Client: The target is a winged helix DNA-binding domain-containing protein from Burkholderiaceae, possibly just one domain of it.

Target sequence: MEQGPSFPKLDDIERKLLNSIAEASLDGKPFLISDVIFANSIGSPATLSRRLTNLVNKELIVYSSDGDNRKKFLELTPKSKKYFAKLDELINAASAKKTR

Starting nanobody, numbered sequentially: QVQLQESGGGLVQPGGSLRLSCAASGSVTSVIFNGWYRQAPGKQRELVAAIIDPGITDYADSVKGRFTISRDNAKNTVYLQMNSLKPEDTAVYYCTAGFDDDDHEYWGQGTQVTVSS

Computed backbone of the complex, before any changes:
Amino acid sequence: MEQGPSFPKLDDIERKLLNSIAEASLDGKPFLISDVIFANSIGSPATLSRRLTNLVNKELIVYSSDGDNRKKFLELTPKSKKYFAKLDELINAASAKKTR
Amino acid sequence: QVQLQESGGGLVQPGGSLRLSCAASGSVTSVIFNGWYRQAPGKQRELVAAIIDPGITDYADSVKGRFTISRDNAKNTVYLQMNSLKPEDTAVYYCTAGFDDDDHEYWGQGTQVTVSS
Repeated sequence: MEQGPSFPKLDDIERKLLNSIAEASLDGKPFLISDVIFANSIGSPATLSRRLTNLVNKELIVYSSDGDNRKKFLELTPKSKKYFAKLDELINAASAKKTR
Repeated sequence: QVQLQESGGGLVQPGGSLRLSCAASGSVTSVIFNGWYRQAPGKQRELVAAIIDPGITDYADSVKGRFTISRDNAKNTVYLQMNSLKPEDTAVYYCTAGFDDDDHEYWGQGTQVTVSS
């Protein structure tokens, strides 16, 4: 299994943001824009906003809201969900081989 | 290069309202981020409102429901509508902006808001 996933190239900040959104999604929790802009120490709000825009343009995330725009969330696209689901499948297959 | 200029600050009684404006001029490209920070004497500067492309807004808990950020792209101007003002809102308010052509964050010079009886 030497083929990497067919995914757009990401810089370090983009990768960290995408992984954080995926972790929140796996936990069944929305990933709030306030967690990026108000509470995040990775970079300035302008820097992080550019990276969010890059991820949207790469079709890896979308913005959503809780009905009346009070809270804004970041969600994975089907493209990203497929990628993370495939990673889970490979991890689970490796664990099953190793665990018993 | 971009210059940001705030206006609309002043003295207001508790419960009153103010509208701050921040006009961008110079070599303005497509905006991806606008923010309003405030700094009270002796305190750290805090981000209170943000709007990011394509118009998604968010707020600090201390101002939710009272402050509204908005943008007029035709005028390259961002606004902060401040309602139900409290003495703890007294601060110098700074606007910031980020544009799609670099990672630089531009800052205004600040406008004073004073809420007192």

Consultant: All the structures and binding effects discussed here are computed predictions rather than measurements.

Client: What happens with D102Q, D103Y and E105N in the binder's CDR3?

Consultant: This mutant ranks worse than the start. Originally, D102 makes a backbone hydrogen bond with the target's R50, D103 forms salt bridges with R50 and R51, and E105 rests against A46. The mutant has no reliable placement, so its contacts are unknown. Removing acids beside the arginines plausibly hurts, but no edit can be singled out.

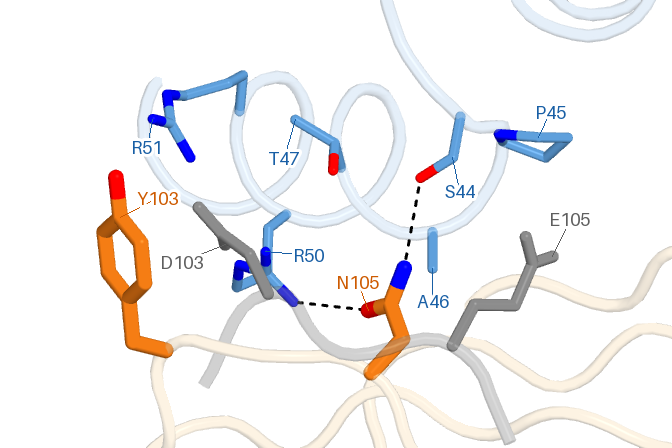
D103Y and E105N near the target's A46, R50 and R51, with old side chains gray, new ones orange and target residues blue. Throughout, dashed lines are the polar contacts of just the one model drawn; only those that persist from model to model count as bonds in the text.

Client: What about T57N and D58Q in CDR2?

Consultant: The pair is predicted to impair binding. The binder's T57 makes no consistent contact, while D58 lies against the target's S34 and F38. Changing the contacting residue is the more obvious suspect, but the mutant's position is too uncertain to tell.

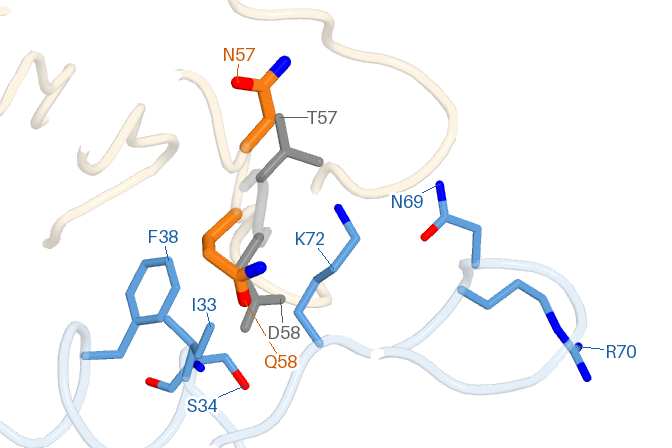
D58Q and T57N with the target's I33, S34, F38 and K72.

Client: And G98M in CDR3?

Consultant: Predicted affinity rises sharply, and this becomes the baseline. Glycine only grazes the target's A46, whereas methionine fits against A46, T47 and R50, probably filling empty space along that helix. Elsewhere, the binder's L47 gains contact with P45, D103 settles against R50, and D53 gains a backbone hydrogen bond with Y63.

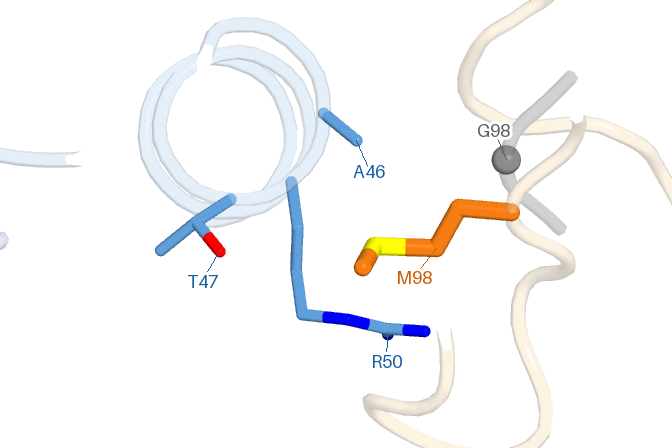
G98M beside the target's A46, T47 and R50.

Client: With M98 in place, what do I52T and D102A do?

Consultant: The modelled interface deteriorates. In CDR2, I52 touches the target's I33, I37, S49 and Y63, but the smaller, more polar threonine retains only I37. A102 keeps the backbone bond with R50, while the D53 bond with Y63 and D103's packing against R50 disappear. Poorer nonpolar contact at 52 may be responsible, though the edits are not separated.

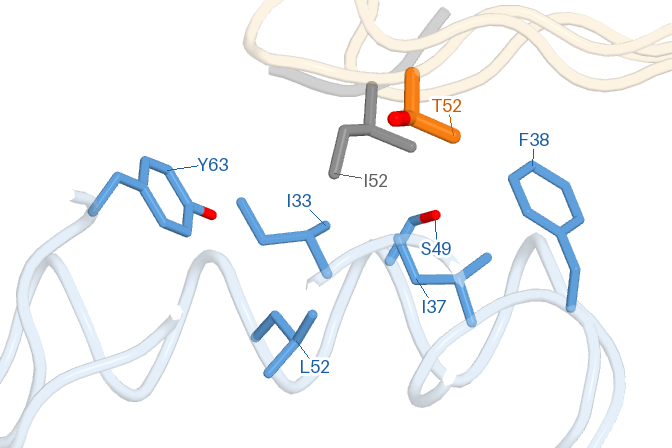
I52T among the target's I33, I37, S49 and Y63.

Client: How does D103E fare?

Consultant: It ranks about the same, so D103 stays. Glutamate still lies against the target's R50 and forms salt bridges with R50 and R51. These long, flexible arginines seem able to accommodate either length of acid.

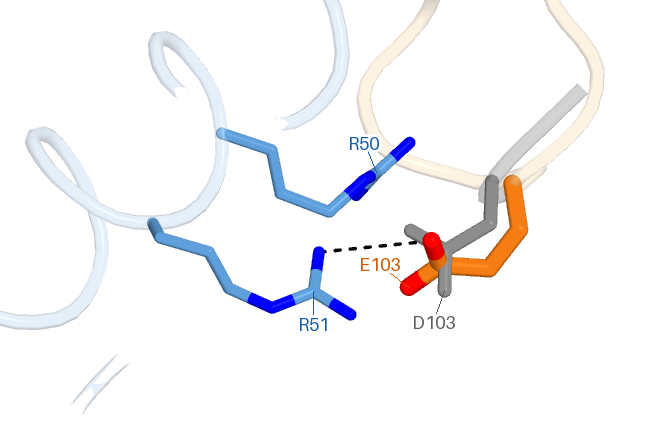
D103E facing the target's R50 and R51.

Client: What about D53L with M98E?

Consultant: Together they rank far worse. In the baseline, the binder's D53 has its backbone bond with Y63, and M98 sits against A46, T47 and R50. No dependable arrangement emerges for the mutant. Glutamate might pay for burying a charge where methionine fits, even with an arginine nearby, but this pair cannot establish that.

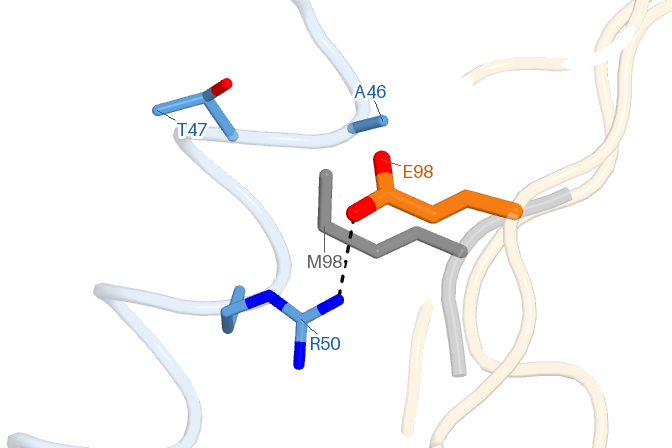
M98E by the target's A46, T47 and R50.

Client: What does F33M do in CDR1?

Consultant: Predicted affinity falls steeply. Methionine touches the same target residues as phenylalanine, P45, A46 and S49, yet the binder loses D53's bond with Y63 and D103's salt bridge with R51. Perhaps the rigid, flat ring seats the binder in a way a flexible chain cannot.

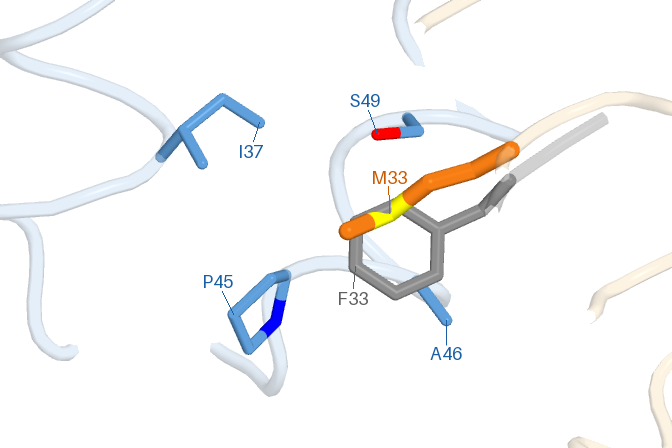
F33M against the target's P45, A46 and S49.

Client: And F33V?

Consultant: This too is predicted to impair binding severely, and the binder no longer settles convincingly on the target. Valine is probably too short to cover P45, A46 and S49 as the ring does. Together with methionine, it suggests that hydrophobicity alone is insufficient here.

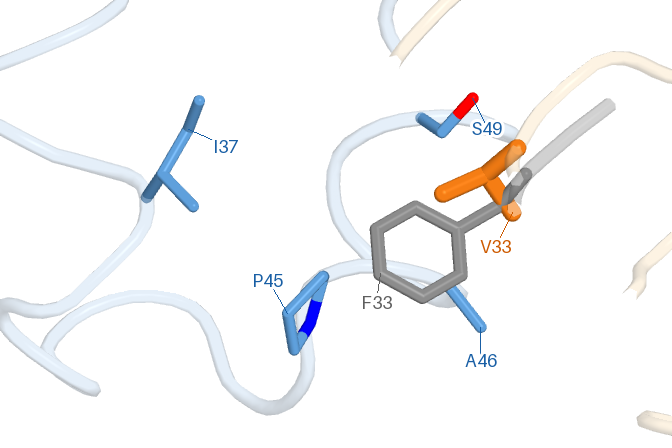
F33V near the target's P45, A46 and S49.

Client: How about D103L?

Consultant: The modelled interface deteriorates badly. Leucine still leans on the target's R50, but cannot form aspartate's salt bridges with R50 and R51. Since glutamate is tolerated and this similarly sized neutral residue is not, negative charge appears to be what counts.

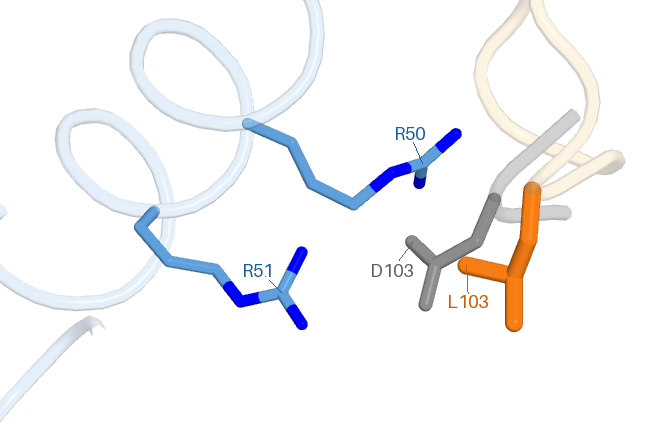
D103L beside the target's R50 and R51.

Client: What happens with Y59R and D103Y?

Consultant: The mutant ranks far below the baseline. At CDR2 position 59, either residue merely brushes the target's F38. Y103 keeps contact with R50 but loses the salt bridges, and the backbone bonds from the binder's F99 and D102 to R50 also go. The missing acid is the likelier cause, given D103L.

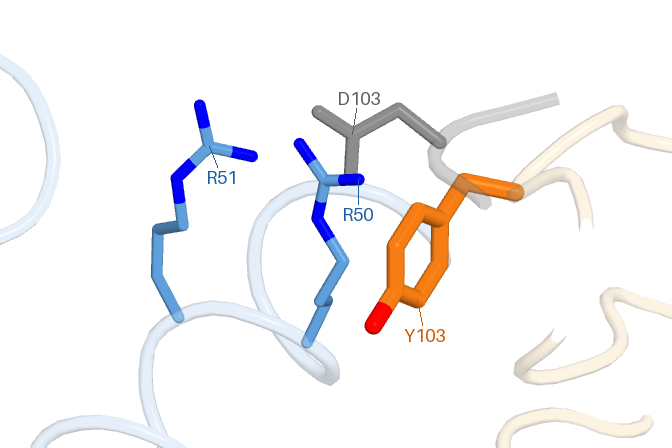
D103Y with the target's R50 and R51.

Client: And I32S with F33L in CDR1?

Consultant: Predicted affinity drops a long way. The baseline's I32 lies against the target's R50, and F33 covers P45, A46 and S49. The mutant's placement is unresolved. Losing the ring fits the earlier results at 33, while serine's share remains unknown.

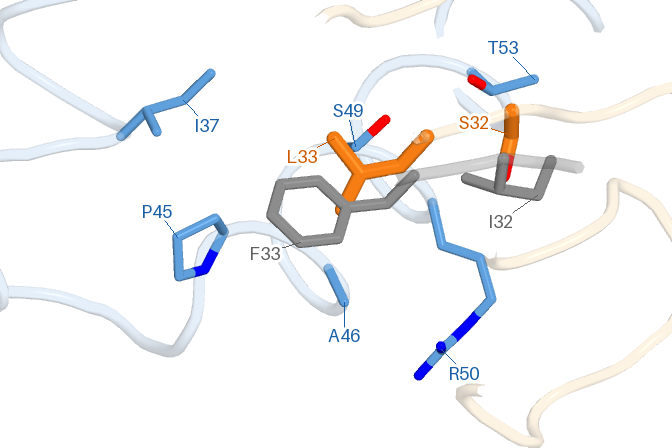
F33L and I32S near the target's P45, A46, S49 and R50.

Client: What do D58L and D102N do?

Consultant: They are predicted to improve binding, and both join M98 in the baseline. D58 touches the target's S34 and F38 and hydrogen bonds to the S34 backbone. Leucine gives up that bond but nestles against I33, S34, I37 and F38, a largely nonpolar helix face that may suit it better than aspartate or the earlier glutamine. N102 preserves the backbone bond with R50. The gain comes despite losing the binder's I52 contact with I37 and D53 bond with Y63, and neither edit is assessed alone.

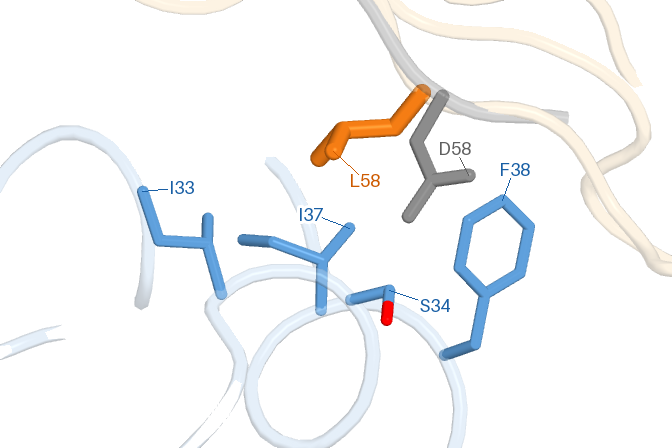
D58L against the target's I33, S34, I37 and F38.

Client: On that baseline, what about G55S and F99Y?

Consultant: Predicted affinity is essentially unchanged, and neither is kept. CDR2 position 55 has no lasting target contact either way. In CDR3, Y99 retains the backbone bond with the target's R50, which the added hydroxyl evidently leaves undisturbed.

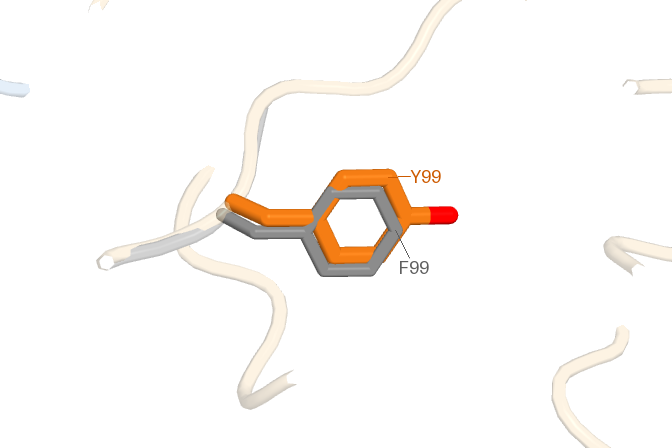
F99Y, with no target residue close enough to be drawn.

Client: How do I32V and Y59I compare?

Consultant: They rank level with the baseline, which stays. Valine trades I32's contact with the target's R50 for a backbone hydrogen bond with S49. Isoleucine at 59, like tyrosine, only skims F38. A modest trim and a peripheral swap seem tolerable together.

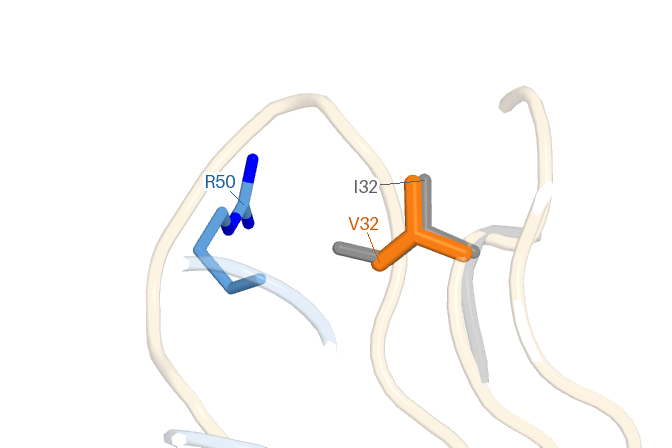
I32V beside the target's R50.

Client: What about D100G and E105K in CDR3?

Consultant: The modelled interface deteriorates greatly, with no trustworthy placement left. In the baseline, D100 only lightly touches the target's R50, and E105 rests on A46, so these contacts hardly explain the drop. Glycine might loosen the loop, and both edits make it less negative near the target's arginines.

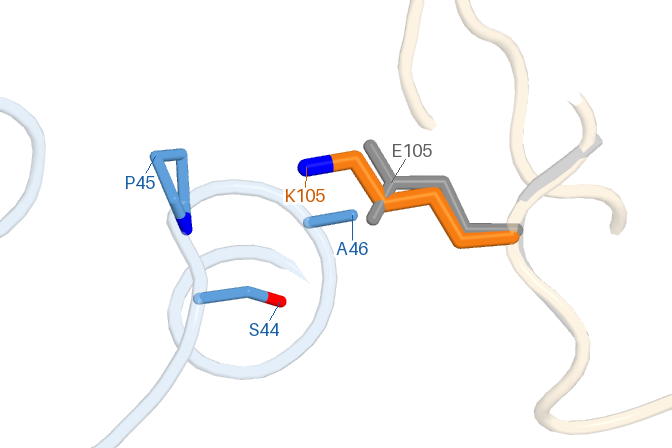
E105K laid onto the earlier design's pose, near the target's S44, P45 and A46.

Client: And F33L, D53Q and D103I?

Consultant: This combination ranks far worse. It replaces the binder's ring against P45 and A46, the acid paired with R50 and R51, and an aspartate that just grazes S49, T53 and Y63. The new contacts cannot be read with confidence. Earlier single edits point to positions 33 and 103, leaving glutamine's effect unclear.

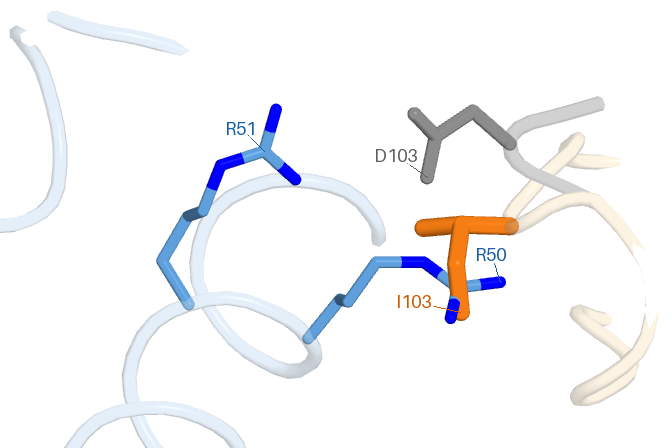
D103I laid onto the earlier design's pose, by the target's R50 and R51.

Client: What happens with I52V, D53L and I56V in CDR2?

Consultant: Predicted affinity rises, and all three enter the baseline. L53 lies against the target's L52, T53 and Y63, where aspartate makes only glancing contact. V52 swaps packing against S49 for a backbone bond with it, and reaches I37. V56 keeps Y63 and K72 and adds I33. The binder's I32 gains packing against S49, while P54 trades packing against Y63 for a backbone bond.

A better nonpolar fit is a plausible explanation, though the credit is shared. Because D53L is accepted here, M98E looks the likelier culprit in their earlier pairing, albeit on a different baseline.

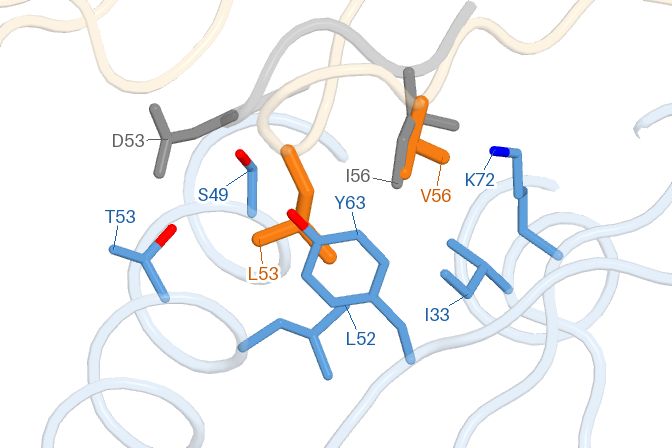
D53L and I56V among the target's I33, L52, T53, Y63 and K72.

Client: What does D103E do in this setting?

Consultant: Again the ranking hardly moves, and aspartate stays. Glutamate maintains the packing against the target's R50 and the salt bridges with R50 and R51, supporting the idea that charge matters more than length.

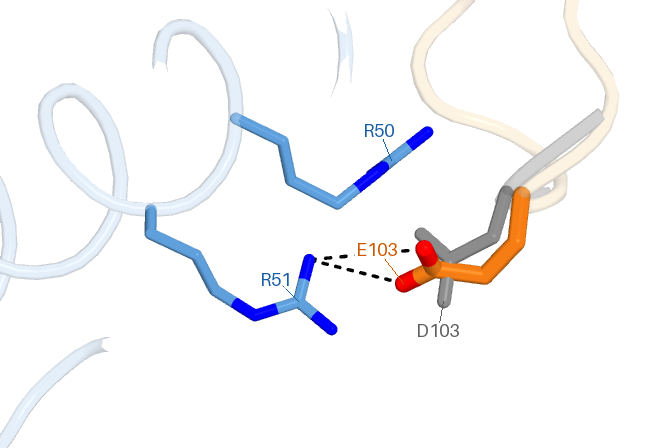
D103E alongside the target's R50 and R51.

Client: How about I32R, L53K and D100T?

Consultant: They are predicted to impair binding heavily. R32 still touches the target's R50 but brings like charges together, and loses I32's packing and backbone bond with S49. K53 keeps Y63 but loses L52 and T53, while T100, like aspartate, scarcely meets R50. The binder's V52 gains packing against S49, but P54 loses its bond with Y63, and V56 loses I33 and Y63. Repulsion and poorer nonpolar contact could both contribute.

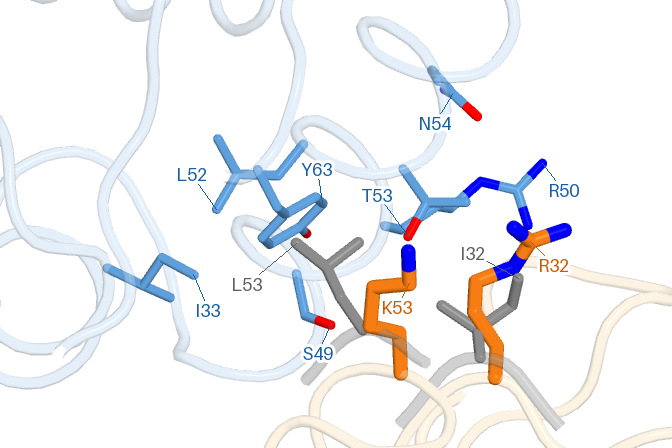
I32R and L53K near the target's S49, R50, L52, T53 and Y63.

Client: Which design is best overall?

Consultant: The one carrying I52V, D53L, I56V, D58L, G98M and D102N. It ranks far better than the start, and its interface is predicted with confidence.

Final sequence: QVQLQESGGGLVQPGGSLRLSCAASGSVTSVIFNGWYRQAPGKQRELVAAIVLPGVTLYADSVKGRFTISRDNAKNTVYLQMNSLKPEDTAVYYCTAMFDDNDHEYWGQGTQVTVSS

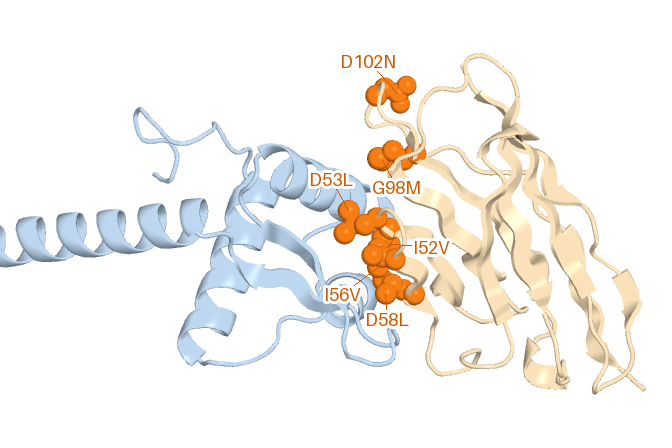
The final complex, with the target pale blue, the binder pale orange and side chains that differ from the start as orange spheres.

Client: So what does this target want from a binder?

Consultant: Along the target's helix from P45 to T53, the predictions favor phenylalanine at binder position 33 over P45, A46 and S49, methionine at 98 against A46 and R50, and either acid at 103 for R50 and R51. Isoleucine or valine suits 32. Positions 99 and 102 make backbone bonds with R50 and seem less particular about side chains.

Across the target's I33, I37, F38, L52 and Y63, they favor nonpolar CDR2 residues: valine at 52 and 56 and leucine at 53 and 58, all supported only in combinations. The binder's framework L47 and A60 also meet F38.

The clearest things to avoid are replacing the ring at 33 with an aliphatic chain and removing the charge at 103. With less certainty, the predictions also disfavor an acid at 98, polar replacements at 52, 53 or 58, and positive charge at 32 or 105.